# Fitting a nanobody to an LpdD-like protein

At the middle of this site, on a helix, sat an isoleucine that all three binding loops of our starting nanobody touched. It belonged to the target, the LpdD-like chaperone-like domain-containing protein of Enterococcus cecorum.

Target sequence: MKQFSHSIGQLTLTAQLEVVGQDVLIILSGGNVPHIGTISYSGPKVTFQTFAYPSHSGRVHKDGILAETFWPSIQSLCSGNVVILSGFHQDYISPEEIQKVVELAEIVSSKVATYLTENPIAPLKAQYQKK

Starting nanobody: QVQLVESGGGLVQAGGSLRLSCAASGRRASLLPTAWFRQAPGKEREFVAAVDRYGSTDYADSVKGRFTISRDNAKNTVFLQMNSLKPEDTAVYYCAAIWWTDDVTDPSSWLYWGQGTQVTVSS

Folding the sequences together gives this model.
């Protein structure tokens, strides 16, 4: 699994990338209580969409915004199924710091996009018994 | 960044209606949870209503059943339909936005703010 990180001040966002054949798994995490809050997914016949777990504070979809920020940078580089798991929590995060986490998602997504451009995912096709 | 512009304020008689608009511009503005706050002279800014990008809403108790918040993501615009207006609703109405918040009712949890639009409800 490849890892990509960036920090602004004390805030760090990390992406872990795993390529499974032509399919892609990305785990976005950060903050002092990382978790999995959302599952975003796409595929050849599946439009990008997000499922969010309920949060304890009544907040919804914060982690989905990170995956939604991340996805445009890599969308054209992925031809198979894609799963992006997201979970970020920083105690006492300010509104200004929240903006920086979104900027971190853009920066980290660019690092992953560069990697996938330099290491293209080869297409794979299932083959059946012949003759 | 994100910029917010309110419109639709004005003078209305008690029992009347107004519709406020909050137009957002900027990178990813359509993704932002958006709220309305209001501030009467000499009072603190208070929460009115909020809507997230999926259409889930929250309302202050004082406006439930009278006000409706909604969004049009194609226009990057959030609306506040205010019905059965009372003199107590007189205030400057502000829209606010943030990527996420732990407490929708706390003005300090919001990052982007419009300049406000005046609503005056006469007896």
């Amino acid at each position: 699994m490849k890892q990509f990180s960036h920090s602004i001040g004390q805030l760090t966002l990390t992406a872990q990338l795993e390529v499974v054949g032509q399919d892609v798994l990305i785990i976005l995490s950060g903050g002092n209580v990382p978790h999995i809050g959302t599952i975003s997914y796409s595929g050849p016949k599946v439009t990008f969409q997000t499922f969010a777990y309920p949060s304890h504070s009544g907040r919804v979809h914060k982690d989905g915004i990170l995956a939604e920020t991340f996805w445009p940078s890599i969308q054209s580089l992925c031809s198979g199924n894609v799963v992006i798991l997201s979970g970020f929590h920083q105690d006492y995060i300010s509104p200004e710091e929240i903006q920086k986490v979104v900027e971190l998602a853009e920066i980290v997504s660019s690092k992953v996009a560069t990697y996938l451009t330099e290491n293209p995912i080869a297409p794979l096709k299932a083959q059946y018994q012949k003759k | 960044q994100v910029q917010l512009v309110e419109s639709g304020g004005g003078l209305v008689q008690a029992g009347g209606s107004l519709r406020l608009s909050c137009a957002a511009s900027g990178r990813r503005a359509s993704l932002l949870p958006t709220a309305w706050f209001r501030q009467a002279p000499g009072k603190e800014r208070e929460f009115v209503a909020a809507v997230d990008r999926y259409g889930s809403t929250d309302y202050a108790d004082s406006v439930k059943g009278r006000f409706t918040i909604s969004r049009d993501n194609a226009k990057n615009t959030v609306f506040l339909q205010m019905n059965s207006l009372k003199p107590e609703d007189t205030a400057v109405y502000y829209c606010a936005a943030i990527w996420w918040t732990d407490d929708v009712t706390d003005p300090s949890s919001w990052l982007y703010w419009g300049q406000g639009t005046q609503v005056t409800v006469s007896s």

That isoleucine was I65, counting sequentially along each chain with no antibody numbering scheme. Every structure and binding effect here was computed rather than measured, reflecting how a structure prediction model judged the interface. Each mutant was built on, and compared with, the best design so far, which we will call the template.

## R28Y and Y54D

Together, R28Y in CDR1 and Y54D in CDR2 were predicted to be tolerated, leaving the template unchanged. Binder R28 had formed a salt bridge with target E106 and a hydrogen bond to the backbone of target T69. Tyrosine lay against both and hydrogen-bonded to E106, perhaps compensating. Position 54 traded a hydrogen bond to target E68 for contact with H61.

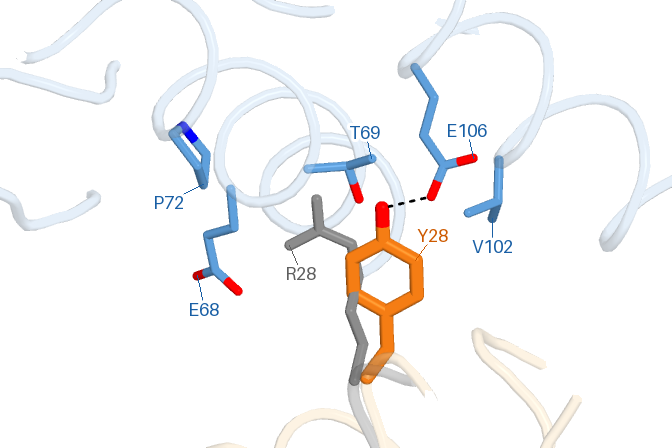
R28Y near target T69 and E106, with the old side chain gray, the new one orange and target residues blue. The close-ups each come from a single predicted structure, whose polar contacts are dashed; the text follows the consensus of the predictions, so the two can differ.

## R27K and Y112I

Pairing R27K in CDR1 with Y112I in CDR3 brought a large predicted loss. The arginine had made a salt bridge with target E106, and the tyrosine a hydrogen bond to target Q99. The model could not place this mutant reliably, so there were no new contacts to interpret.

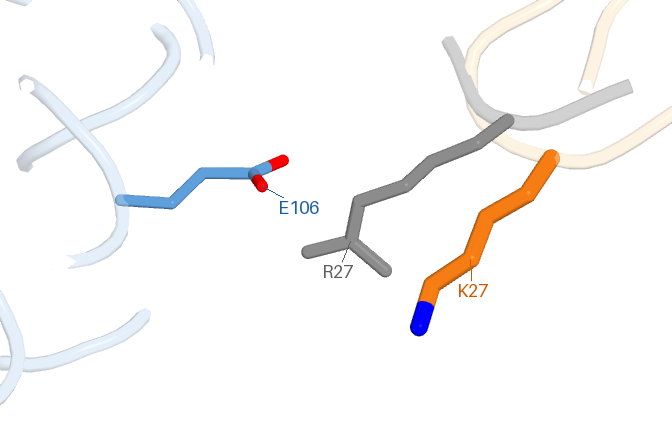
R27K beside target E106, with the mutant laid onto the template's pose.

## T101S and L111T

The CDR3 mutant carrying T101S and L111T scored far below the template, with no dependable binding position. Binder T101 had lacked a steady partner, whereas L111 had rested on target P95 and E96. A shorter, more polar threonine might cover that patch poorly, though neither mutation was tested alone.

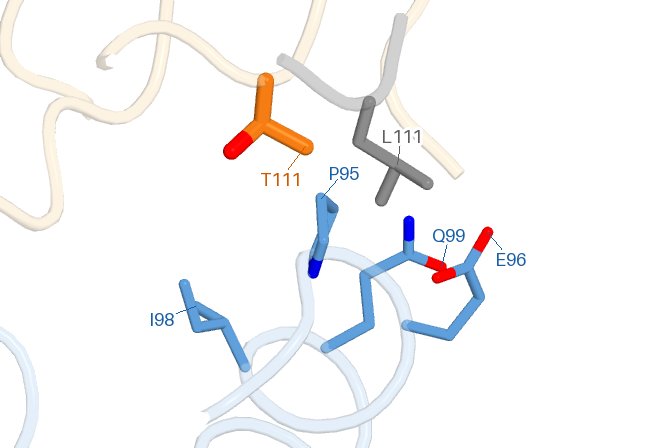
L111T with target P95, E96, I98 and Q99.

## Y112F

Y112F alone made little predicted difference and was not kept. Removing the hydroxyl removed its hydrogen bond to target Q99, which the ring now only grazed, and binder W99 lost its own bond to Q99. Both bonds therefore appeared dispensable.

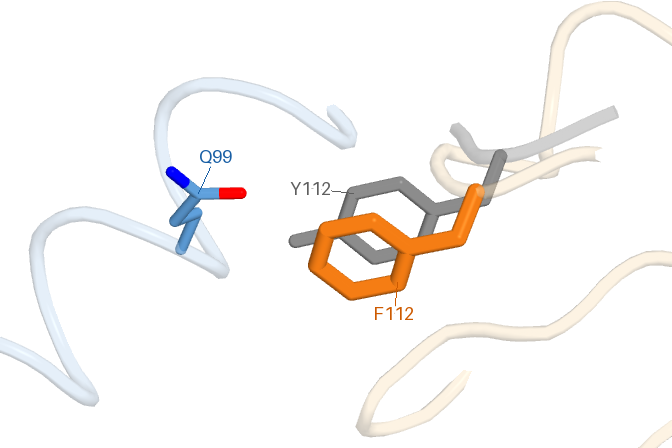
Y112F next to target Q99.

## R53N and Y112S

R53N in CDR2, combined with Y112S, was predicted to be severely damaging. Binder R53 had lain against target I65 and paired its charge with E68, while binder Y112 had reached target Q99. With both charge and ring gone, the docking became uncertain, and either loss could have been responsible.

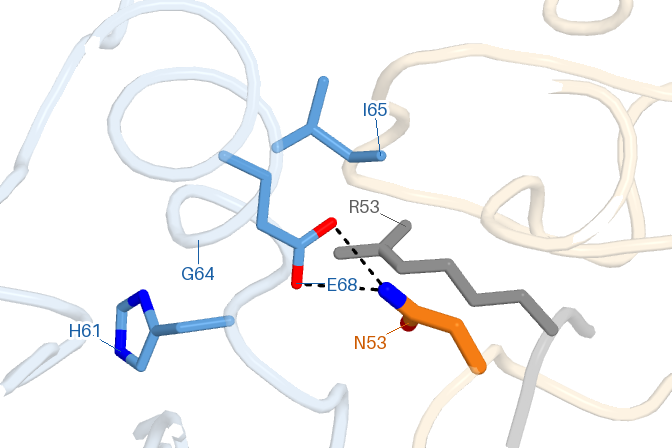
R53N among target H61, G64, I65 and E68.

## W100I and W110F

With W100I and W110F in CDR3, the modelled interaction got much weaker, and no trustworthy arrangement emerged. Binder W100 had nestled among target K62, I65, I98 and V101, while W110 had only brushed target P95. That made position 100 the likelier cause, although this pair could not prove it.

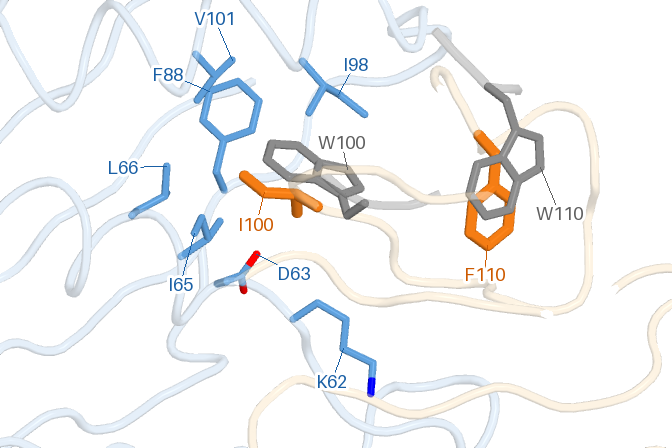
W100I and W110F, with target residues including K62, I65, I98 and V101.

## R28P and S109R

Introducing R28P along with S109R in CDR3 was predicted to be neutral, so the template stayed. Proline gave up the arginine's contacts with target T69 and E106, suggesting that they were not essential. Position 109 skimmed target P95 with either side chain.

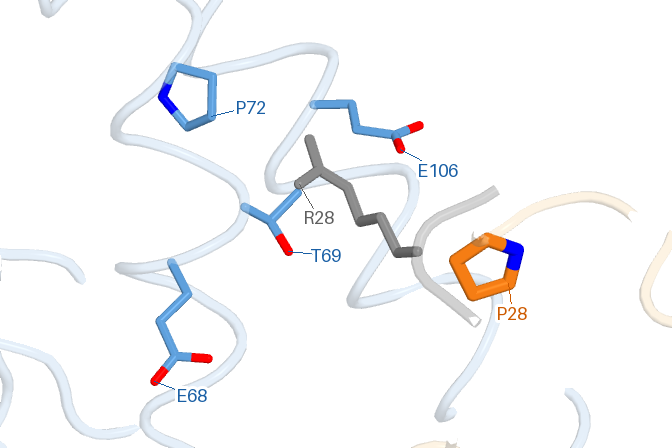
R28P near target E68, T69, P72 and E106.

## I98V

I98V in the binder's CDR3 produced a predicted loss. The isoleucine had fitted against target P95 and the target's own I98. Valine, one carbon smaller, scarcely reached P95, so this hydrophobic patch seemed to need the extra length.

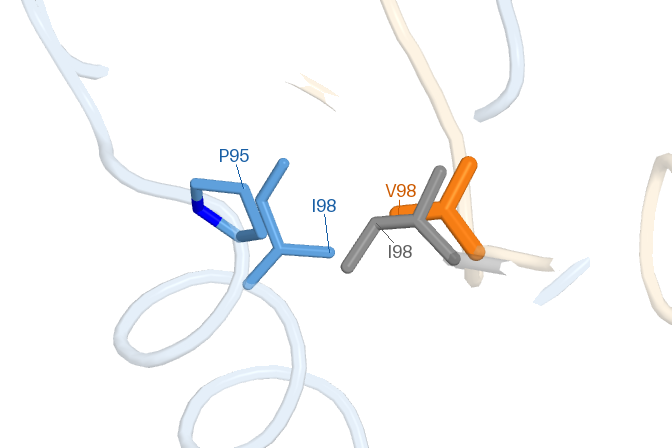
Binder mutation I98V opposite target P95 and I98.

## Y54Q and W99Y

Y54Q in CDR2 with W99Y in CDR3 was predicted to be advantageous, and this mutant became the template. Like the tryptophan, Y99 covered target I65, I98, Q99 and V102, though without the hydrogen bond to Q99. Position 54 lost its bond to target E68 and only lightly met A52 and H61, while binder D52 gained contact with target V60. A smaller ring evidently sufficed on this largely nonpolar surface, but the credit belonged to the pair.

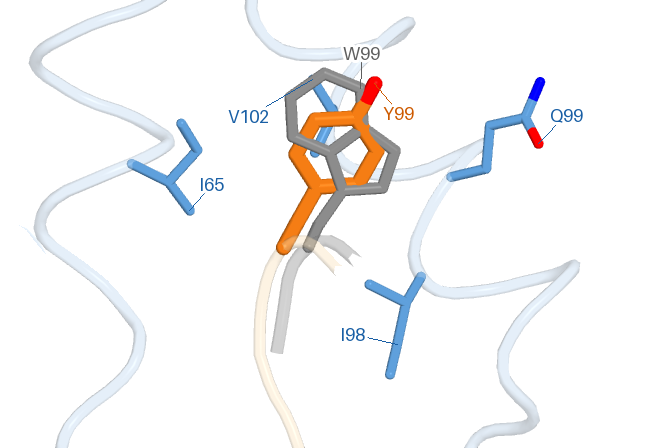
W99Y against target I65, I98, Q99 and V102.

## R53S

R53S scored about level with the new template and was not carried forward. The salt bridge to target E68 disappeared, but serine hydrogen-bonded to the backbone of target H61 and touched K62. Those replacements plausibly offset the loss.

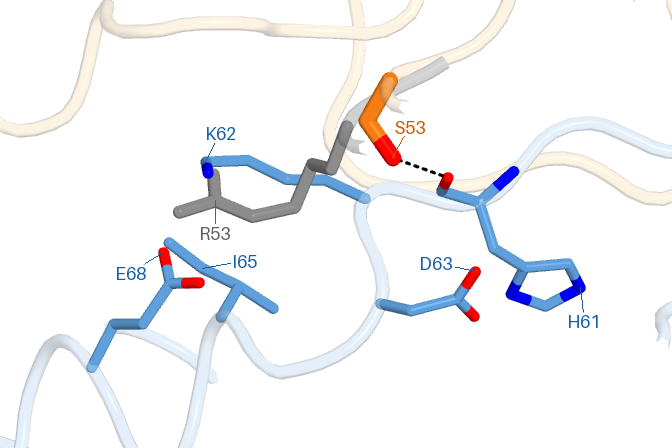
R53S with target H61, K62, D63, I65 and E68.

## S109R and W110Y

The neighboring mutations S109R and W110Y gave a predicted gain, and both entered the template. The contacts did not explain it: both positions remained at the fringe of target P95, and binder D52 lost its contact with target V60. S109R had appeared in a neutral pair before, but neither mutation was ever isolated.

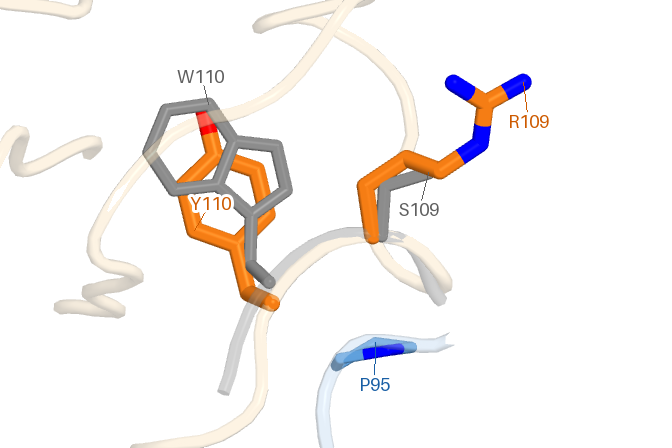
S109R and W110Y beside target P95.

## D58S and Y99E

D58S in CDR2 plus Y99E left the modelled interaction far weaker. Position 58 lost a faint contact with target R59. Glutamate at 99 still met target Q99 and V102 but no longer I65 or I98, and binder W100 lost target V101. Binder Y112 also lost its hydrogen bond, and binder R109 came close to the like-charged target R59. Replacing a ring with a charge on a hydrophobic surface was probably the main cost.

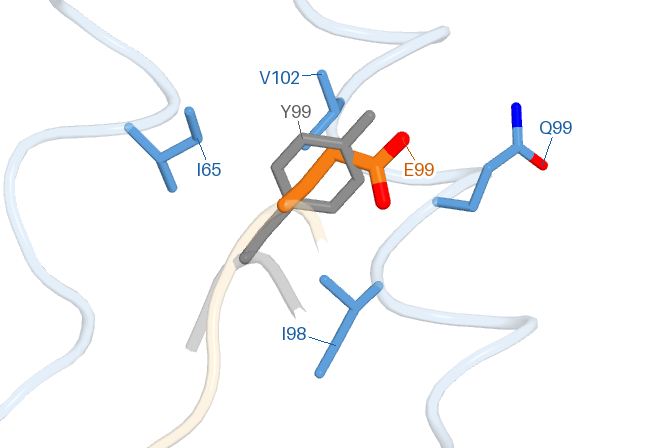
Y99E facing target I65, I98, Q99 and V102.

## D52N and Y110I

A large predicted loss followed D52N in CDR2 and Y110I in CDR3, and the model found no convincing placement. Binder D52 had no steady target contact in this template, and Y110 had hardly reached target P95. The contacts offered no explanation, though either residue might have supported the loops' shape.

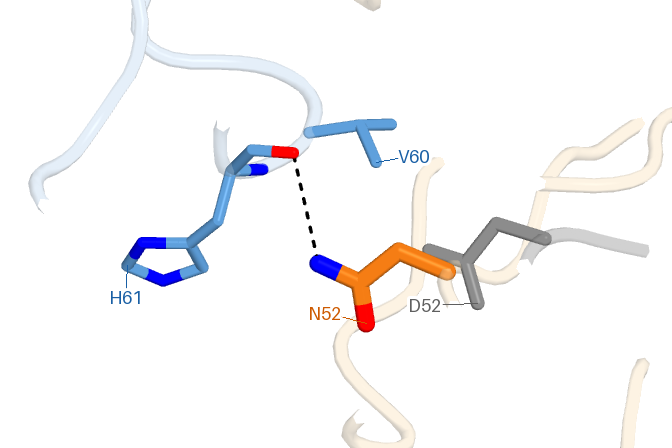
D52N near target V60 and H61.

## W100F

On its own, W100F was predicted to be highly damaging. Phenylalanine retained target I65 and I98 and picked up K62 and D63, but lost V101, while binder R53 lost contact with target D63. An aromatic ring alone seemed insufficient, perhaps because filling this site took tryptophan's larger double ring.

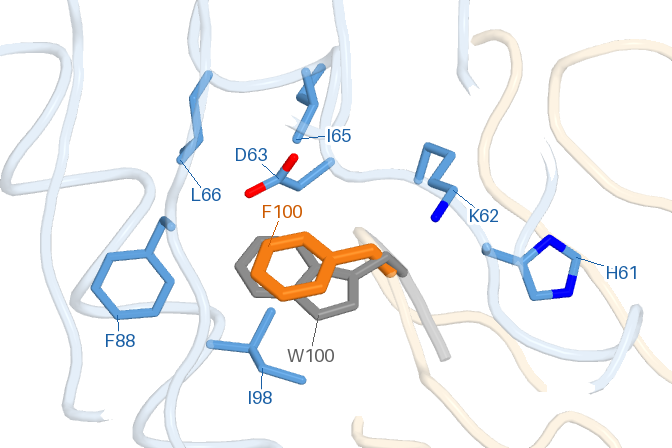
W100F amid target residues including K62, D63, I65 and I98.

## R53S on the template carrying R109 and Y110

In this background, R53S scored far below the template. The arginine had touched target D63 and formed a salt bridge with E68, and this time serine found no substitute partner. Its earlier tolerance may have depended on the contacts with target H61 and K62, a reminder that a mutation's effect can change with its background.

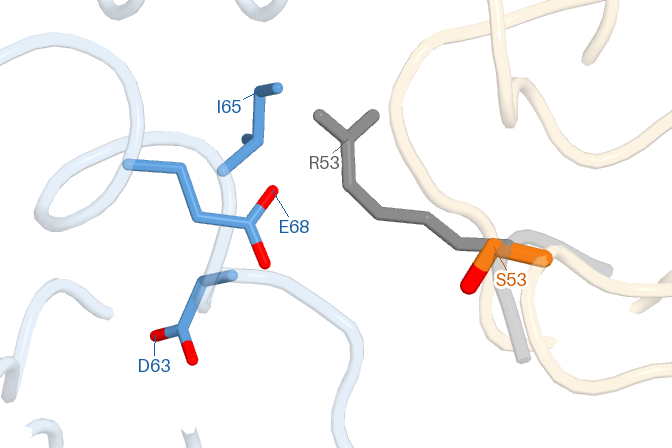
R53S alongside target D63, I65 and E68.

## Y112I

Y112I by itself caused a steep predicted loss. Tyrosine had hydrogen-bonded to target Q99, whereas the mutant could not be positioned with confidence. Since phenylalanine had been tolerated on an earlier template, and every mutant with isoleucine or serine here fared badly, the ring probably mattered more than the hydroxyl.

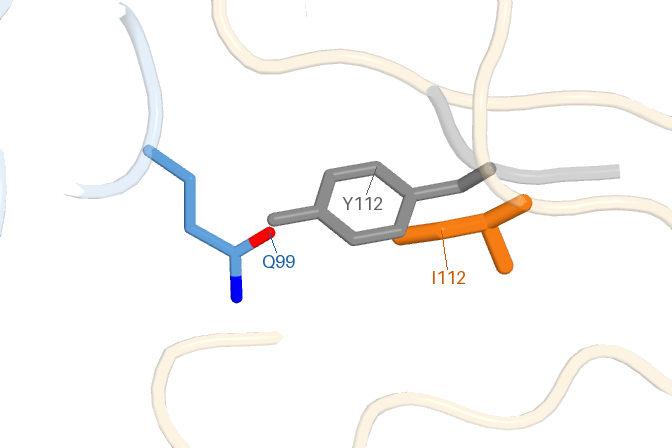
Y112I next to target Q99.

## P33L

With P33L in CDR1, the modelled interaction got stronger, and the mutant became the template. Neither proline nor leucine steadily touched the target, but the nanobody shifted. Binder R27 settled against target E106 and binder L31 against target E68 and T69, while binder R53 left target D63. The benefit looked indirect, possibly arising from removal of proline's backbone constraint.

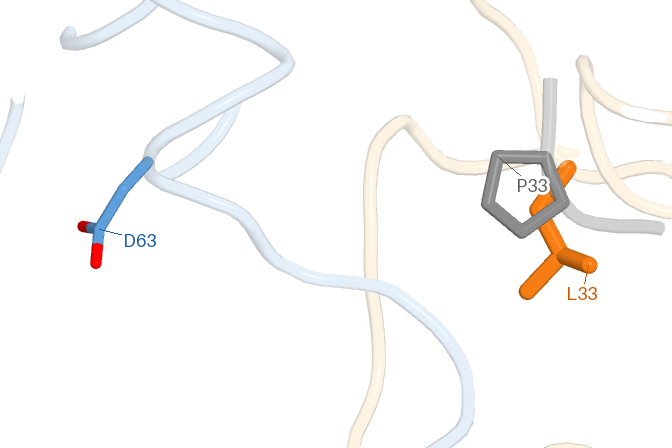
P33L with target D63.

## D102E

D102E in CDR3 was predicted to be tolerated, without a gain, and was not retained. Neither acidic side chain made steady contact with the target, which may be why the added length mattered little.

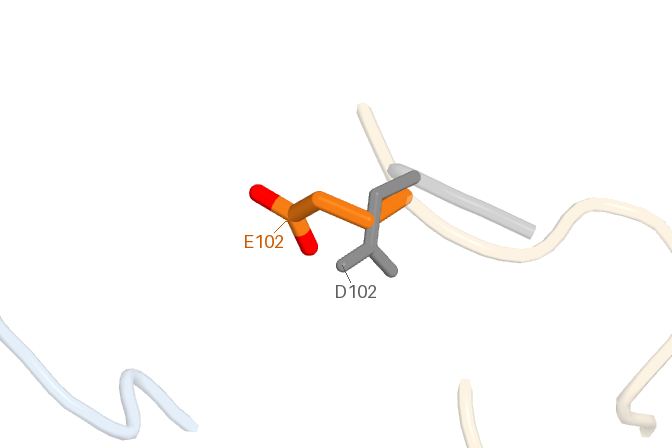
D102E, with no target residue close enough to be drawn.

## The design with P33L, Y54Q, W99Y, S109R and W110Y

The best design carried these five mutations and scored far above the starting nanobody, with a confidently predicted interface.

Final nanobody: QVQLVESGGGLVQAGGSLRLSCAASGRRASLLLTAWFRQAPGKEREFVAAVDRQGSTDYADSVKGRFTISRDNAKNTVFLQMNSLKPEDTAVYYCAAIYWTDDVTDPSRYLYWGQGTQVTVSS

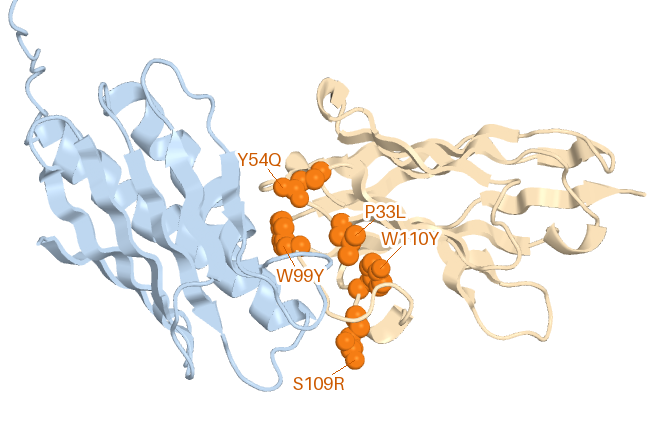
The whole final complex, with the target pale blue, the binder pale orange and side chains that differ from the start as orange spheres.

So what did this target want? The predictions favored hydrophobic and aromatic CDR3 side chains over target I65, P95, I98, V101 and V102. On the binder, that meant isoleucine at 98, an aromatic ring at 99, tryptophan at 100 and probably leucine at 111, with another ring at 112 beside target Q99.

Around that core, they favored arginine at binder position 53 facing target E68. Binder R27 and R28 both paired with target E106, although R28 appeared replaceable and R27 was never changed alone. Leucine at binder position 33 and the R109–Y110 pair were also favored despite little or no direct contact.

The predictions argued against shrinking binder residues 98 or 100, removing the ring at 112 and, less certainly, placing a negative charge at 99. They also cautioned against assuming that a mutation tolerated on one template would be tolerated on the next.